The target was a MoaD/ThiS family protein from a Candidatus Bathyarchaeota archaeon.

Target sequence: MVTVYVEFRGEAKRRLGIDKLTVELPENASFIELLEELERKFGWSFKDEFVDESTGSLNSKVVVLVNKTPLRRDFRLLKLKNGDTVVLFPHTVCGG

Starting antibody Fv, with heavy (HC) and light (LC) chains each numbered sequentially: VH: QVQLVQSGAELKKPGSSVKVSCKASGYTSDDDDMNWVKQAPGQGLEWIGRILIAVGLPHYNQDFKDKATLTVDKSTNTAYMELSSLRSEDTAVYYCARERFHALADWGQGTLVTVSS VL: DIQMTQSPSTLSASVGDRVTITCKASENVKYYLSWYQQKPGKAPKLLIYGISSLHTGVPSRFSGSGSGTDFTLTISSLQPDDFATYYCGQTRSRTTTFGQGTKVEVK

Computed backbone of the complex, before any changes:
């Protein structure tokens, strides 16, 4: 198992009621597996928010930082390591 | 090193309620989920629900959503499960269990709740 | 909900026997599969998590294998301390579920 430190920013922080969470994942876990674990814990559809299902790429309107480096749209090759920090900036829908 | 100590056995009448406590000691984290499991006499394990300690956010097995209420008091490291409208089929041993490694790693000793008319 | 089906329900064995217990999930549970041991009057005890990882203090005669929907717990040489009931459990879904249990008893 690996330990990942998740930080929730913007509307995610307000929605969830916390700004940080420690998450345990299988070794070599993907970003998708992190999102699935967060959905298991909170019941929010993190995968639908952060992944564009039509392209299989990261949603263009969100920001994800892994160890302070922006996660690229081809994130599927990334494997999370013990001690990684993941910062989640959710999509904010402008009024209209 | 984590120890979970549950409250003692309860003998209850139908229609009443009971609140079972589960106090954690040793290394604990608010990021953990505390789970509750039912085992009726001679039966297997049935998951009731879990509570994310950091925010007190519960999630229930659908079969228990109208029966059990999960809460947590972070200041005392104590989780609670309240069972309402007790019936004879609620007679069981109830366990709390701390989740680690995507598994129920640490278990309380169990609390026997007996419901008799 | 993901249903977990164990077999056999009861198994008679002697000290020294190789014991195999199977667990089948109704859906793919990935790596989120665990095994528990329970003795009468006692709480369950975690044996294996993540399909094959031994929990701290668990003897090496216990092993787990499998993938996806089909999983096996093996005791390579049964010891007197191993007569107990064994459960598999999955934590992939939001509703945790257990197998019905397998009682390993003295032959």
């Amino acid at each position: 198992m690996v330990t990942v430190y998740v930080e929730f920013r913007g509307e995610a922080k307000r929605r969830l009621g916390i700004d940080k969470l420690t998450v345990e994942l299988p070794e070599n876990a993907s970003f998708i597996e992190l999102l699935e674990e967060l959905e298991r814990k909170f019941g929010w559809s993190f995968k639908d928010e952060f992944v564009d299902e039509s392209t299989g790429s990261l949603n263009s309107k969100v920001v994800v930082l892994v160890n302070k480096t922006p996660l690229r749209r081809d994130f599927r090759l990334l494997k999370l390591k013990n001690g990684d920090t993941v910062v989640l900036f959710p999509h904010t829908v402008c009024g209209g | 090193q984590v120890q979970l100590v549950q409250s003692g056995a309860e003998l209850k009448k139908p229609g009443s309620s009971v609140k079972v406590s589960c106090k954690a000691s040793g290394y604990t984290s608010d990021d953990d989920d505390m789970n509750w499991v039912k085992q009726a006499p001679g039966q297997g394990l049935e998951w009731i629900g879990r509570i994310l300690i950091a925010v007190g956010l519960p999630h229930y097995n659908q079969d228990f959503k109208d029966k059990a209420t999960l809460t947590v008091d972070k200041s005392t490291n104590t989780a609670y499960m309240e069972l309402s409208s007790l019936r004879s089929e609620d007679t069981a041993v109830y366990y709390c269990a701390r989740e680690r490694f995507h598994a129920l790693a640490d278990w309380g000793q169990g609390t026997l709740v007996t419901v008799s008319s | 909900d993901i249903q977990m089906t164990q077999s056999p329900s009861t198994l008679s064995a002697s000290v020294g026997d190789r014991v195999t217990i199977t667990c089948k999930a109704s859906e793919n549970v990935k790596y989120y599969l665990s095994w528990y041991q329970q003795k009468p009057g006692k709480a369950p005890k975690l044996l294996i998590y993540g399909i094959s990882s031994l929990h701290t203090g668990v003897p090496s005669r216990f092993s787990g294998s499998g993938s996806g929907t089909d999983f096996t717990l093996t005791i390579s040489s049964l010891q007197p301390d191993d007569f107990a009931t064994y459960y598999c459990g999955q934590t992939r879904s939001r509703t945790t579920t257990f197998g019905q249990g397998t009682k390993v008893e003295v032959k």

No experiments stand behind these structures and binding outcomes; all are computed predictions.

## Candidate 1: HC 99

In silico, HC Glu99 to Asp lowered affinity relative to the starting design, which was the initial template (the best design so far). In CDR-H3, Glu99 had formed a salt bridge with target Arg40, despite lying near target Glu37. Asp only grazed Arg40, suggesting that the shorter acid was less well placed. New hydrogen bonds elsewhere did not compensate, and the mutation was dropped.

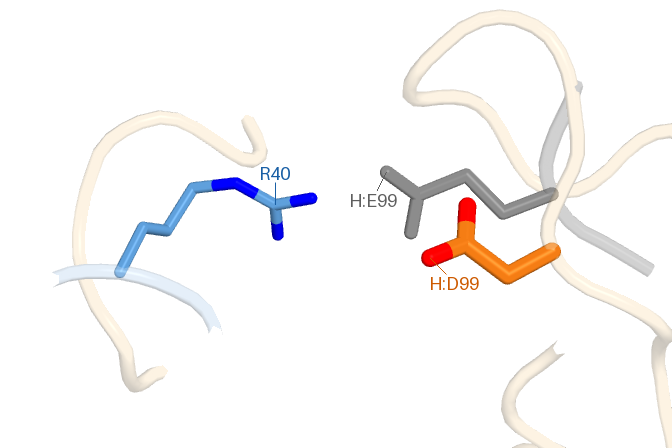
HC Glu99 to Asp beside target Arg40, with the old side chain gray, the new one orange and the target blue. Only one of the repeated predictions is pictured each time, with dashes for its possible hydrogen bonds; the description keeps to bonds found in a majority of the models.

## Candidate 2: HC 99 and 101

Under HC Glu99 to Lys plus HC Phe101 to Tyr, predicted affinity went down. Lys99 lost the bridge to target Arg40, while Tyr101 kept a backbone hydrogen bond to target Glu24 but stopped resting against Met1. HC Asp33 also lost its bridge to target Lys41. Placing a positive charge near Arg40 plausibly hurt, though neither mutation was tested alone. The template stayed.

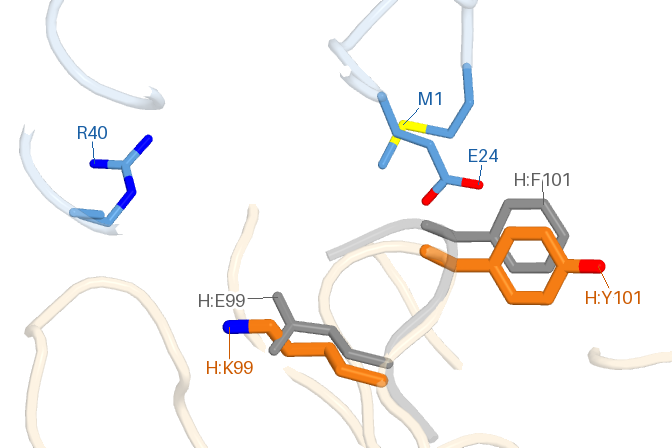
HC Glu99 to Lys and Phe101 to Tyr, with target Met1, Glu24 and Arg40.

## Candidate 3: HC 101

The HC Phe101 to Ser variant, modelled with the target, seemed about the same as a binder. Ser preserved the contact with target Met1 and the backbone hydrogen bond to Glu24, and added a side-chain bond to Glu24. The phenyl ring appeared dispensable, perhaps because the polar contact offset its loss. The template kept Phe.

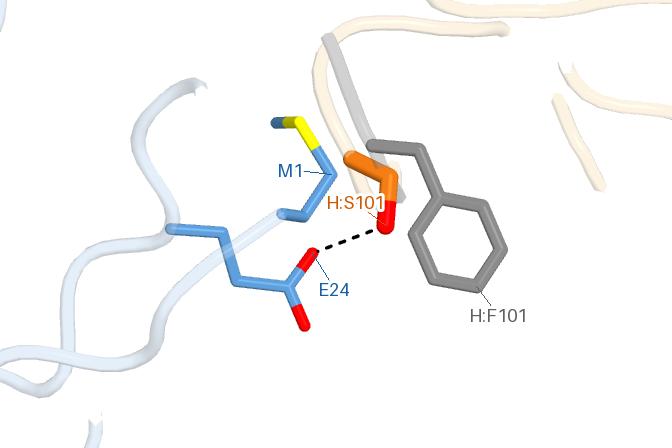
HC Phe101 to Ser, with target Met1 and Glu24.

## Candidate 4: HC 50

For HC Arg50 to Asp, predicted binding was essentially unchanged from the template. This CDR-H2 arginine had hydrogen-bonded to the backbone of target Arg40 while sitting near its positive charge. Asp made no lasting contact, and target Lys41 switched partners from HC Asp33 to HC Glu99. Lost bonding and relieved repulsion may have cancelled out. The mutation was not kept.

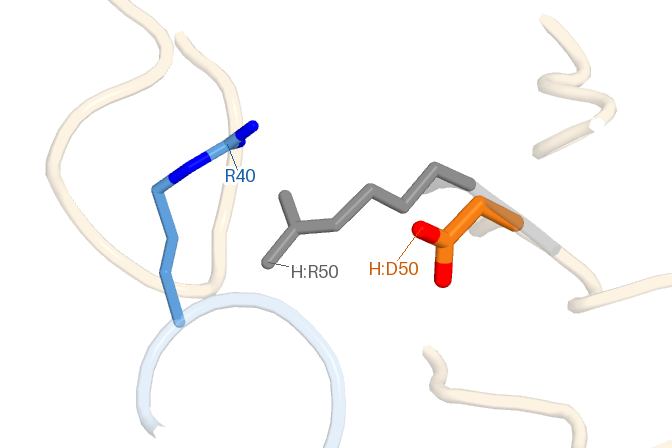
HC Arg50 to Asp, with target Arg40.

## Candidate 5: LC 32

By computation, LC Tyr32 to Leu was expected to lower affinity. The CDR-L1 tyrosine had lain against target Pro26, whereas Leu found no stable partner. Aromatic rings pack well on proline, and Leu probably lacked the reach to make a replacement contact. Tyr stayed in the template.

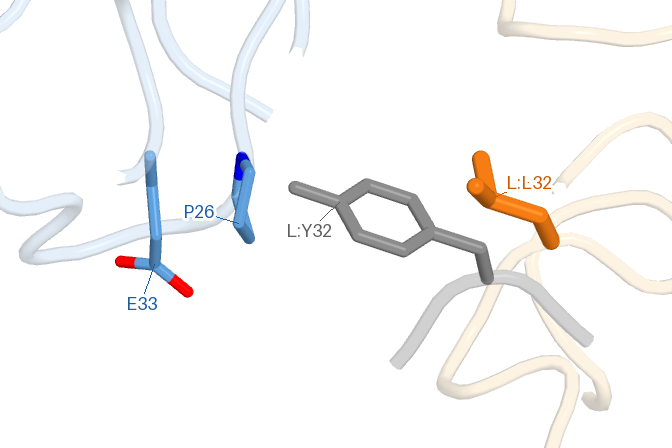
LC Tyr32 to Leu, with target Pro26 and Glu33.

## Candidate 6: LC 30 and 93

With LC Lys30 to Asp and LC Ser93 to Thr, predicted affinity fell. The CDR-L1 lysine's salt bridge to target Glu36 disappeared, while position 93 in CDR-L3 only brushed target Arg40 before and after. Reversing a charge beside an acidic helix was the likelier cause, although this pair could not establish that. Both were discarded.

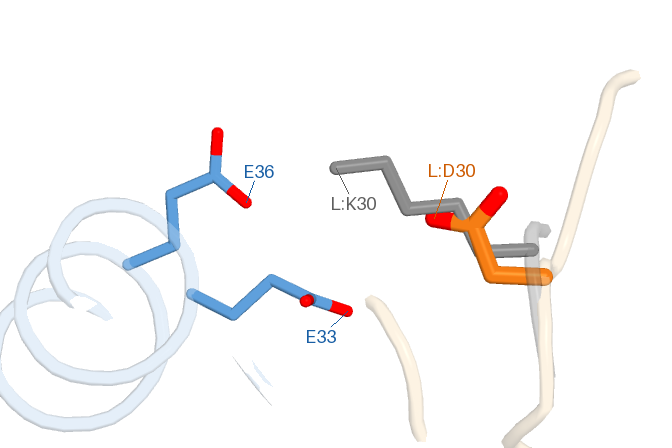
LC Lys30 to Asp, with target Glu33 and Glu36.

## Candidate 7: HC 31 and LC 32

Modelled in complex, the candidate carrying HC Asp31 to Glu and LC Tyr32 to Arg appeared to bind about as well as the template. In CDR-H1, Glu31 still lay against target Leu21 and Thr22 but lost Asp's hydrogen bonds to Thr22. Arg32 traded packing on target Pro26 for a salt bridge to Glu37, close to the like charge of Arg40, and HC His102 lost its hold on Glu37. Gains and losses may have balanced, and neither mutation was retained.

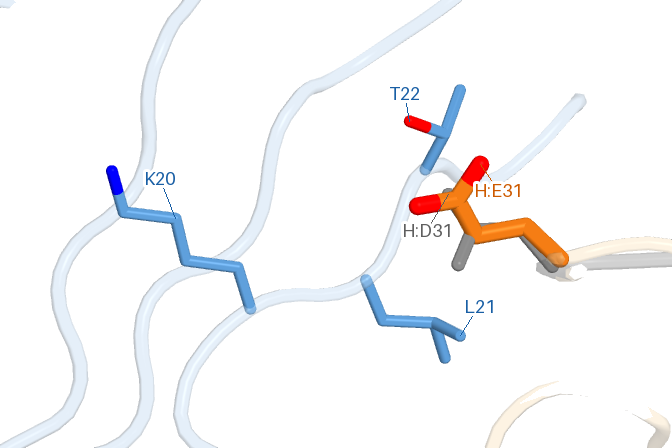
HC Asp31 to Glu, with target Lys20, Leu21 and Thr22.

## Candidate 8: HC 101

For HC Phe101 to His, the prediction was improved binding relative to the template. His kept the packing on target Met1 and the backbone bond to Glu24, and added both packing and a side-chain hydrogen bond with Glu24. HC Arg100 meanwhile lost its salt bridge to that residue. Since Ser had made a similar bond without benefit, the advantage probably came from combining a ring with polarity. This became the template.

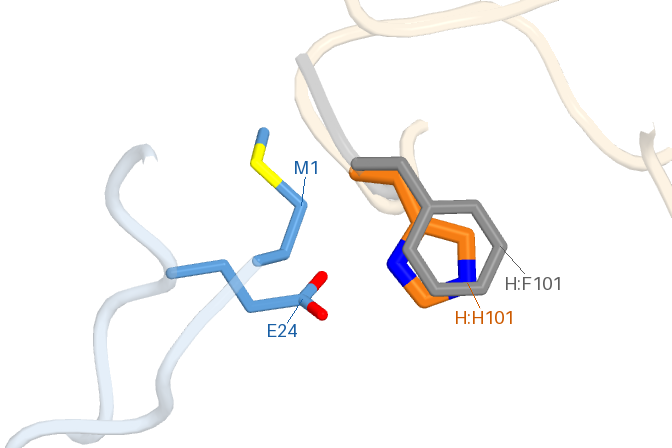
HC Phe101 to His, with target Met1 and Glu24.

## Candidate 9: HC 52 and LC 30

In silico, HC Leu52 to Lys with LC Lys30 to Asn lowered affinity sharply. In the template, Leu52 of CDR-H2 sat against target Phe42, and Lys30 bridged to target Glu33 and Glu36. The candidate could not be placed reliably on the target, so its contacts were unknown. Putting charge on a hydrophobic contact and removing salt bridges could each have contributed. The pair was rejected.

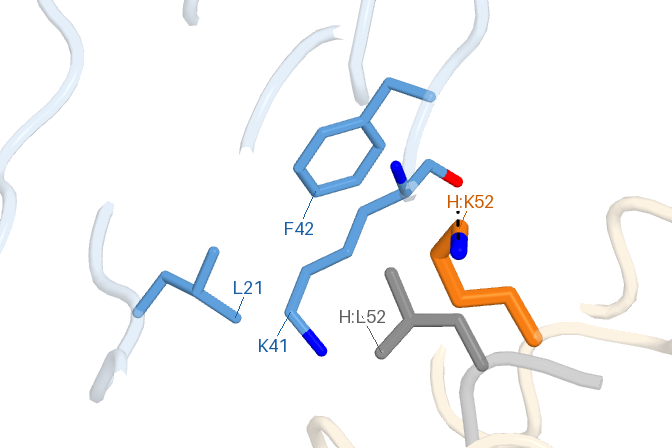
HC Leu52 to Lys, with target Leu21, Lys41 and Phe42.

## Candidate 10: LC 30

Under LC Lys30 to Tyr, computed affinity went down. Tyr made no persistent contact in place of the bridges to target Glu33 and Glu36. LC Arg92 picked up Glu36, but the framework residue LC Tyr49 came off target Met1. This single mutation supported the idea that the acidic patch favored a positive charge at LC 30, and Lys remained.

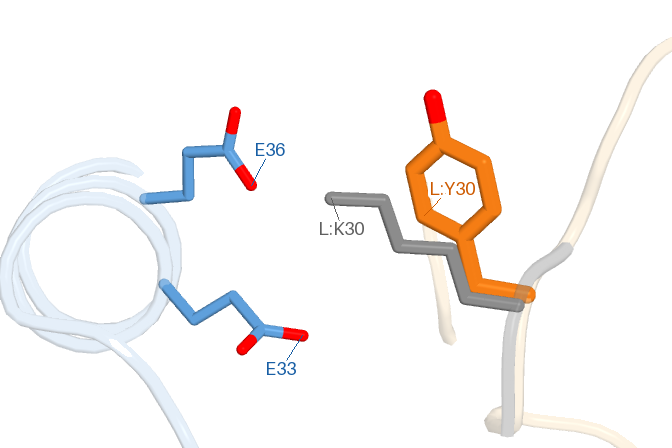
LC Lys30 to Tyr, with target Glu33 and Glu36.

## Candidate 11: HC 99

The HC Glu99 to Asp variant, now modelled on the His101 template, was seemingly a weaker binder. This time both acids formed the salt bridge to target Arg40, so the contacts did not explain the loss. The longer Glu may simply have offered better geometry, and it stayed.

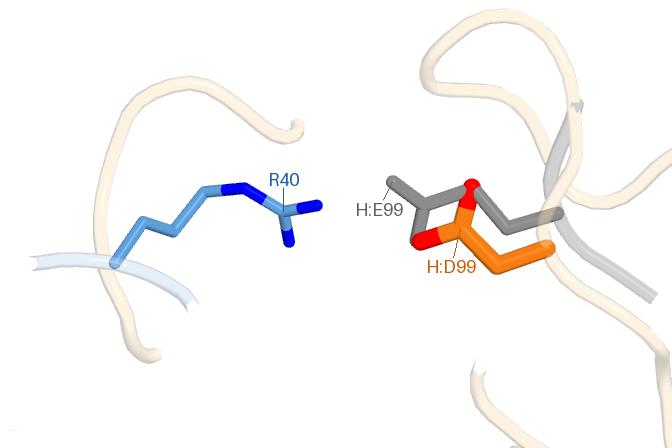
HC Glu99 to Asp, with target Arg40.

## Candidate 12: HC 102

For HC His102 to Leu, predicted binding improved over the template. In CDR-H3, His had touched target Met1, Glu37 and Arg40 and hydrogen-bonded to Glu37, whereas Leu touched only Met1. LC Tyr32 left target Pro26 and took over the Glu37 bond and Arg40 packing. LC Tyr31 gained contact with target Glu33, and HC His101 lost its packing on target Glu24. Plausibly, Leu suited the nonpolar methionine while letting the LC engage the helix. It was carried forward.

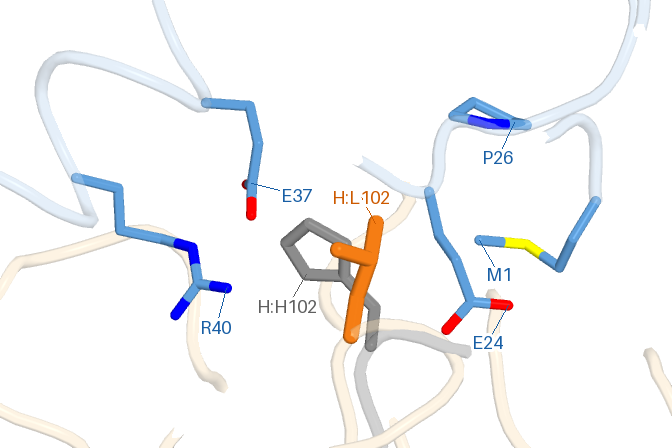
HC His102 to Leu, with target Met1, Glu24, Pro26, Glu37 and Arg40.

## Candidate 13: HC 100

By computation, HC Arg100 to Asn was expected to lower affinity greatly. Arg100 in CDR-H3 had only skimmed target Glu24 in this template, and Asn held no contact, so the direct change hardly explained such a large effect. LC Tyr31 and LC Tyr49 also lost their packing on target Glu33 and Met1, respectively, hinting at a wider shift. Arg was kept.

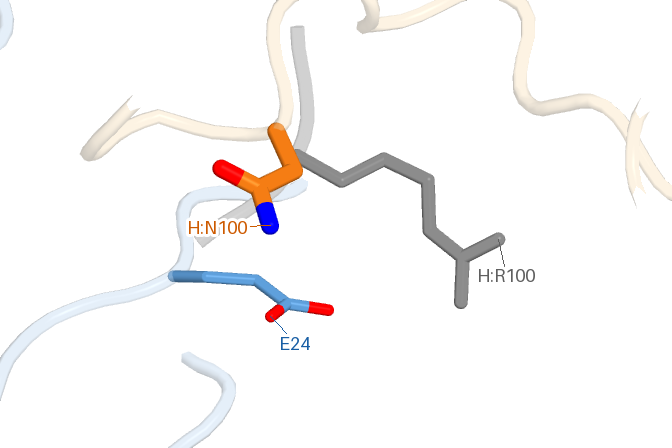
HC Arg100 to Asn, with target Glu24.

## Candidate 14: HC 33

With HC Asp33 to Glu, predicted affinity dropped. The CDR-H1 aspartate had paired with target Lys41, and Glu reached both Lys41 and Arg40. The added salt bridge left the outcome unexplained, though fitting a longer, more flexible side chain may have carried a cost. The template was unchanged.

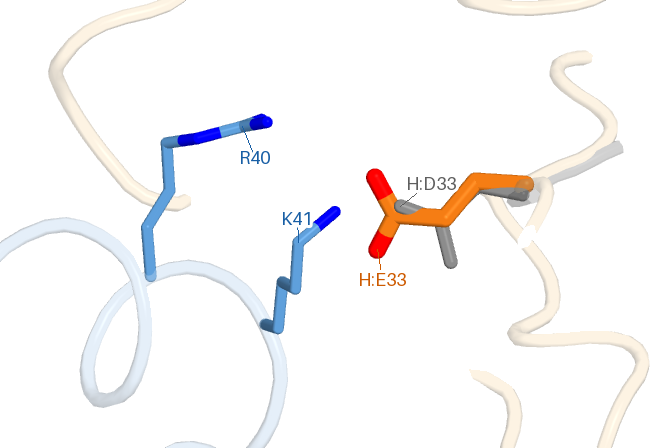
HC Asp33 to Glu, with target Arg40 and Lys41.

## Candidate 15: HC 30 and 53

The candidate combining HC Asp30 to Thr and HC Ile53 to Pro, modelled with the target, seemed a stronger binder. Neither position, in CDR-H1 and CDR-H2 respectively, held a target contact before or after, but HC Arg100 regained its salt bridge to target Glu24. An indirect effect on loop shape or charge was possible, though neither mutation could be credited alone. Both entered the template.

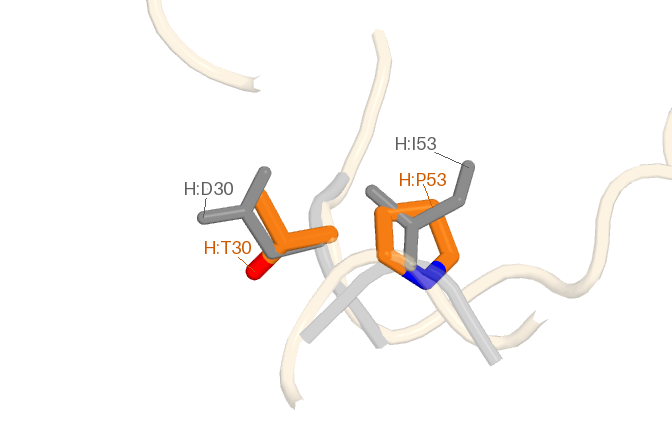
HC Asp30 to Thr and Ile53 to Pro, with no target residue near enough to draw.

## Candidate 16: LC 31 and 92

For LC Tyr31 to His with LC Arg92 to Ser, the prediction was weaker binding than the template's. His31 in CDR-L1 still met target Pro26 but no longer Glu33, and Ser92 in CDR-L3 lost a glancing contact with target Glu36. LC Lys30 also lost its bridge to Glu33. Together the mutations seemed to loosen contact with the acidic helix, and they were dropped.

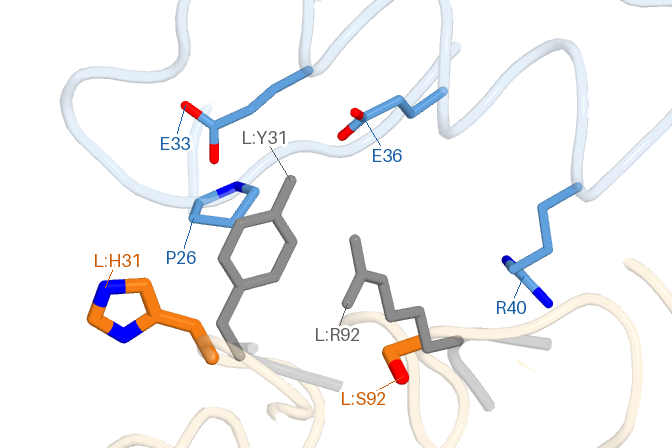
LC Tyr31 to His and Arg92 to Ser, with target Pro26, Glu33, Glu36 and Arg40.

## What the predictions favored

The best design was candidate 15, carrying HC Asp30 to Thr, Ile53 to Pro, Phe101 to His and His102 to Leu. It had a confidently modelled interface and was predicted to bind far better than the start.

Final sequence: VH: QVQLVQSGAELKKPGSSVKVSCKASGYTSTDDDMNWVKQAPGQGLEWIGRILPAVGLPHYNQDFKDKATLTVDKSTNTAYMELSSLRSEDTAVYYCARERHLALADWGQGTLVTVSS VL: DIQMTQSPSTLSASVGDRVTITCKASENVKYYLSWYQQKPGKAPKLLIYGISSLHTGVPSRFSGSGSGTDFTLTISSLQPDDFATYYCGQTRSRTTTFGQGTKVEVK

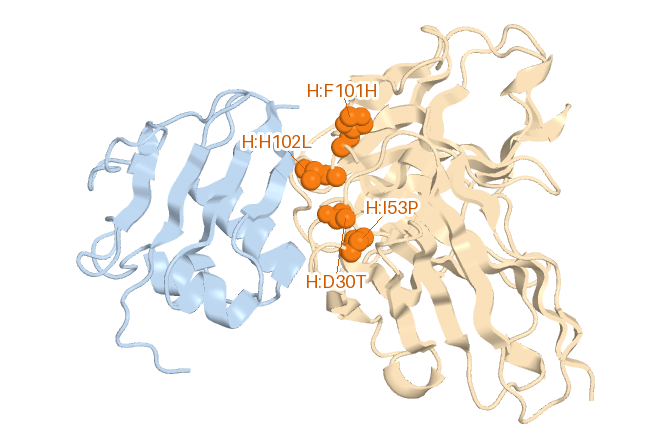
The final complex, with the target pale blue, the binder pale orange and the mutated side chains as orange spheres.

The predictions favored matching the target helix's charges, with LC Lys30 facing Glu33 and Glu36, HC Glu99 facing Arg40, and HC Asp33 facing Lys41. Tyrosines at LC 31 and 32 added packing and a hydrogen bond along that helix. Around target Met1 and Glu24, the preferred CDR-H3 had Arg at 100, a polar ring at 101 and nonpolar Leu at 102. HC Thr30 and Pro53 helped as a pair without direct contact.

The final model also retained HC Asp31 bonded to target Thr22, HC Arg50 and LC Arg94 bonded to the target Arg40 backbone, and hydrophobic HC Leu52, Val55 and Leu57 over target Phe42 and Ile18, though most of these were never tested singly.

The predictions argued against swapping acid lengths at HC 33 or 99, replacing LC Lys30 or HC Arg100, and putting Leu at LC 32. Lys at HC 52, His at LC 31 and Ser at LC 92 were suspect too, but only on the evidence of paired mutations.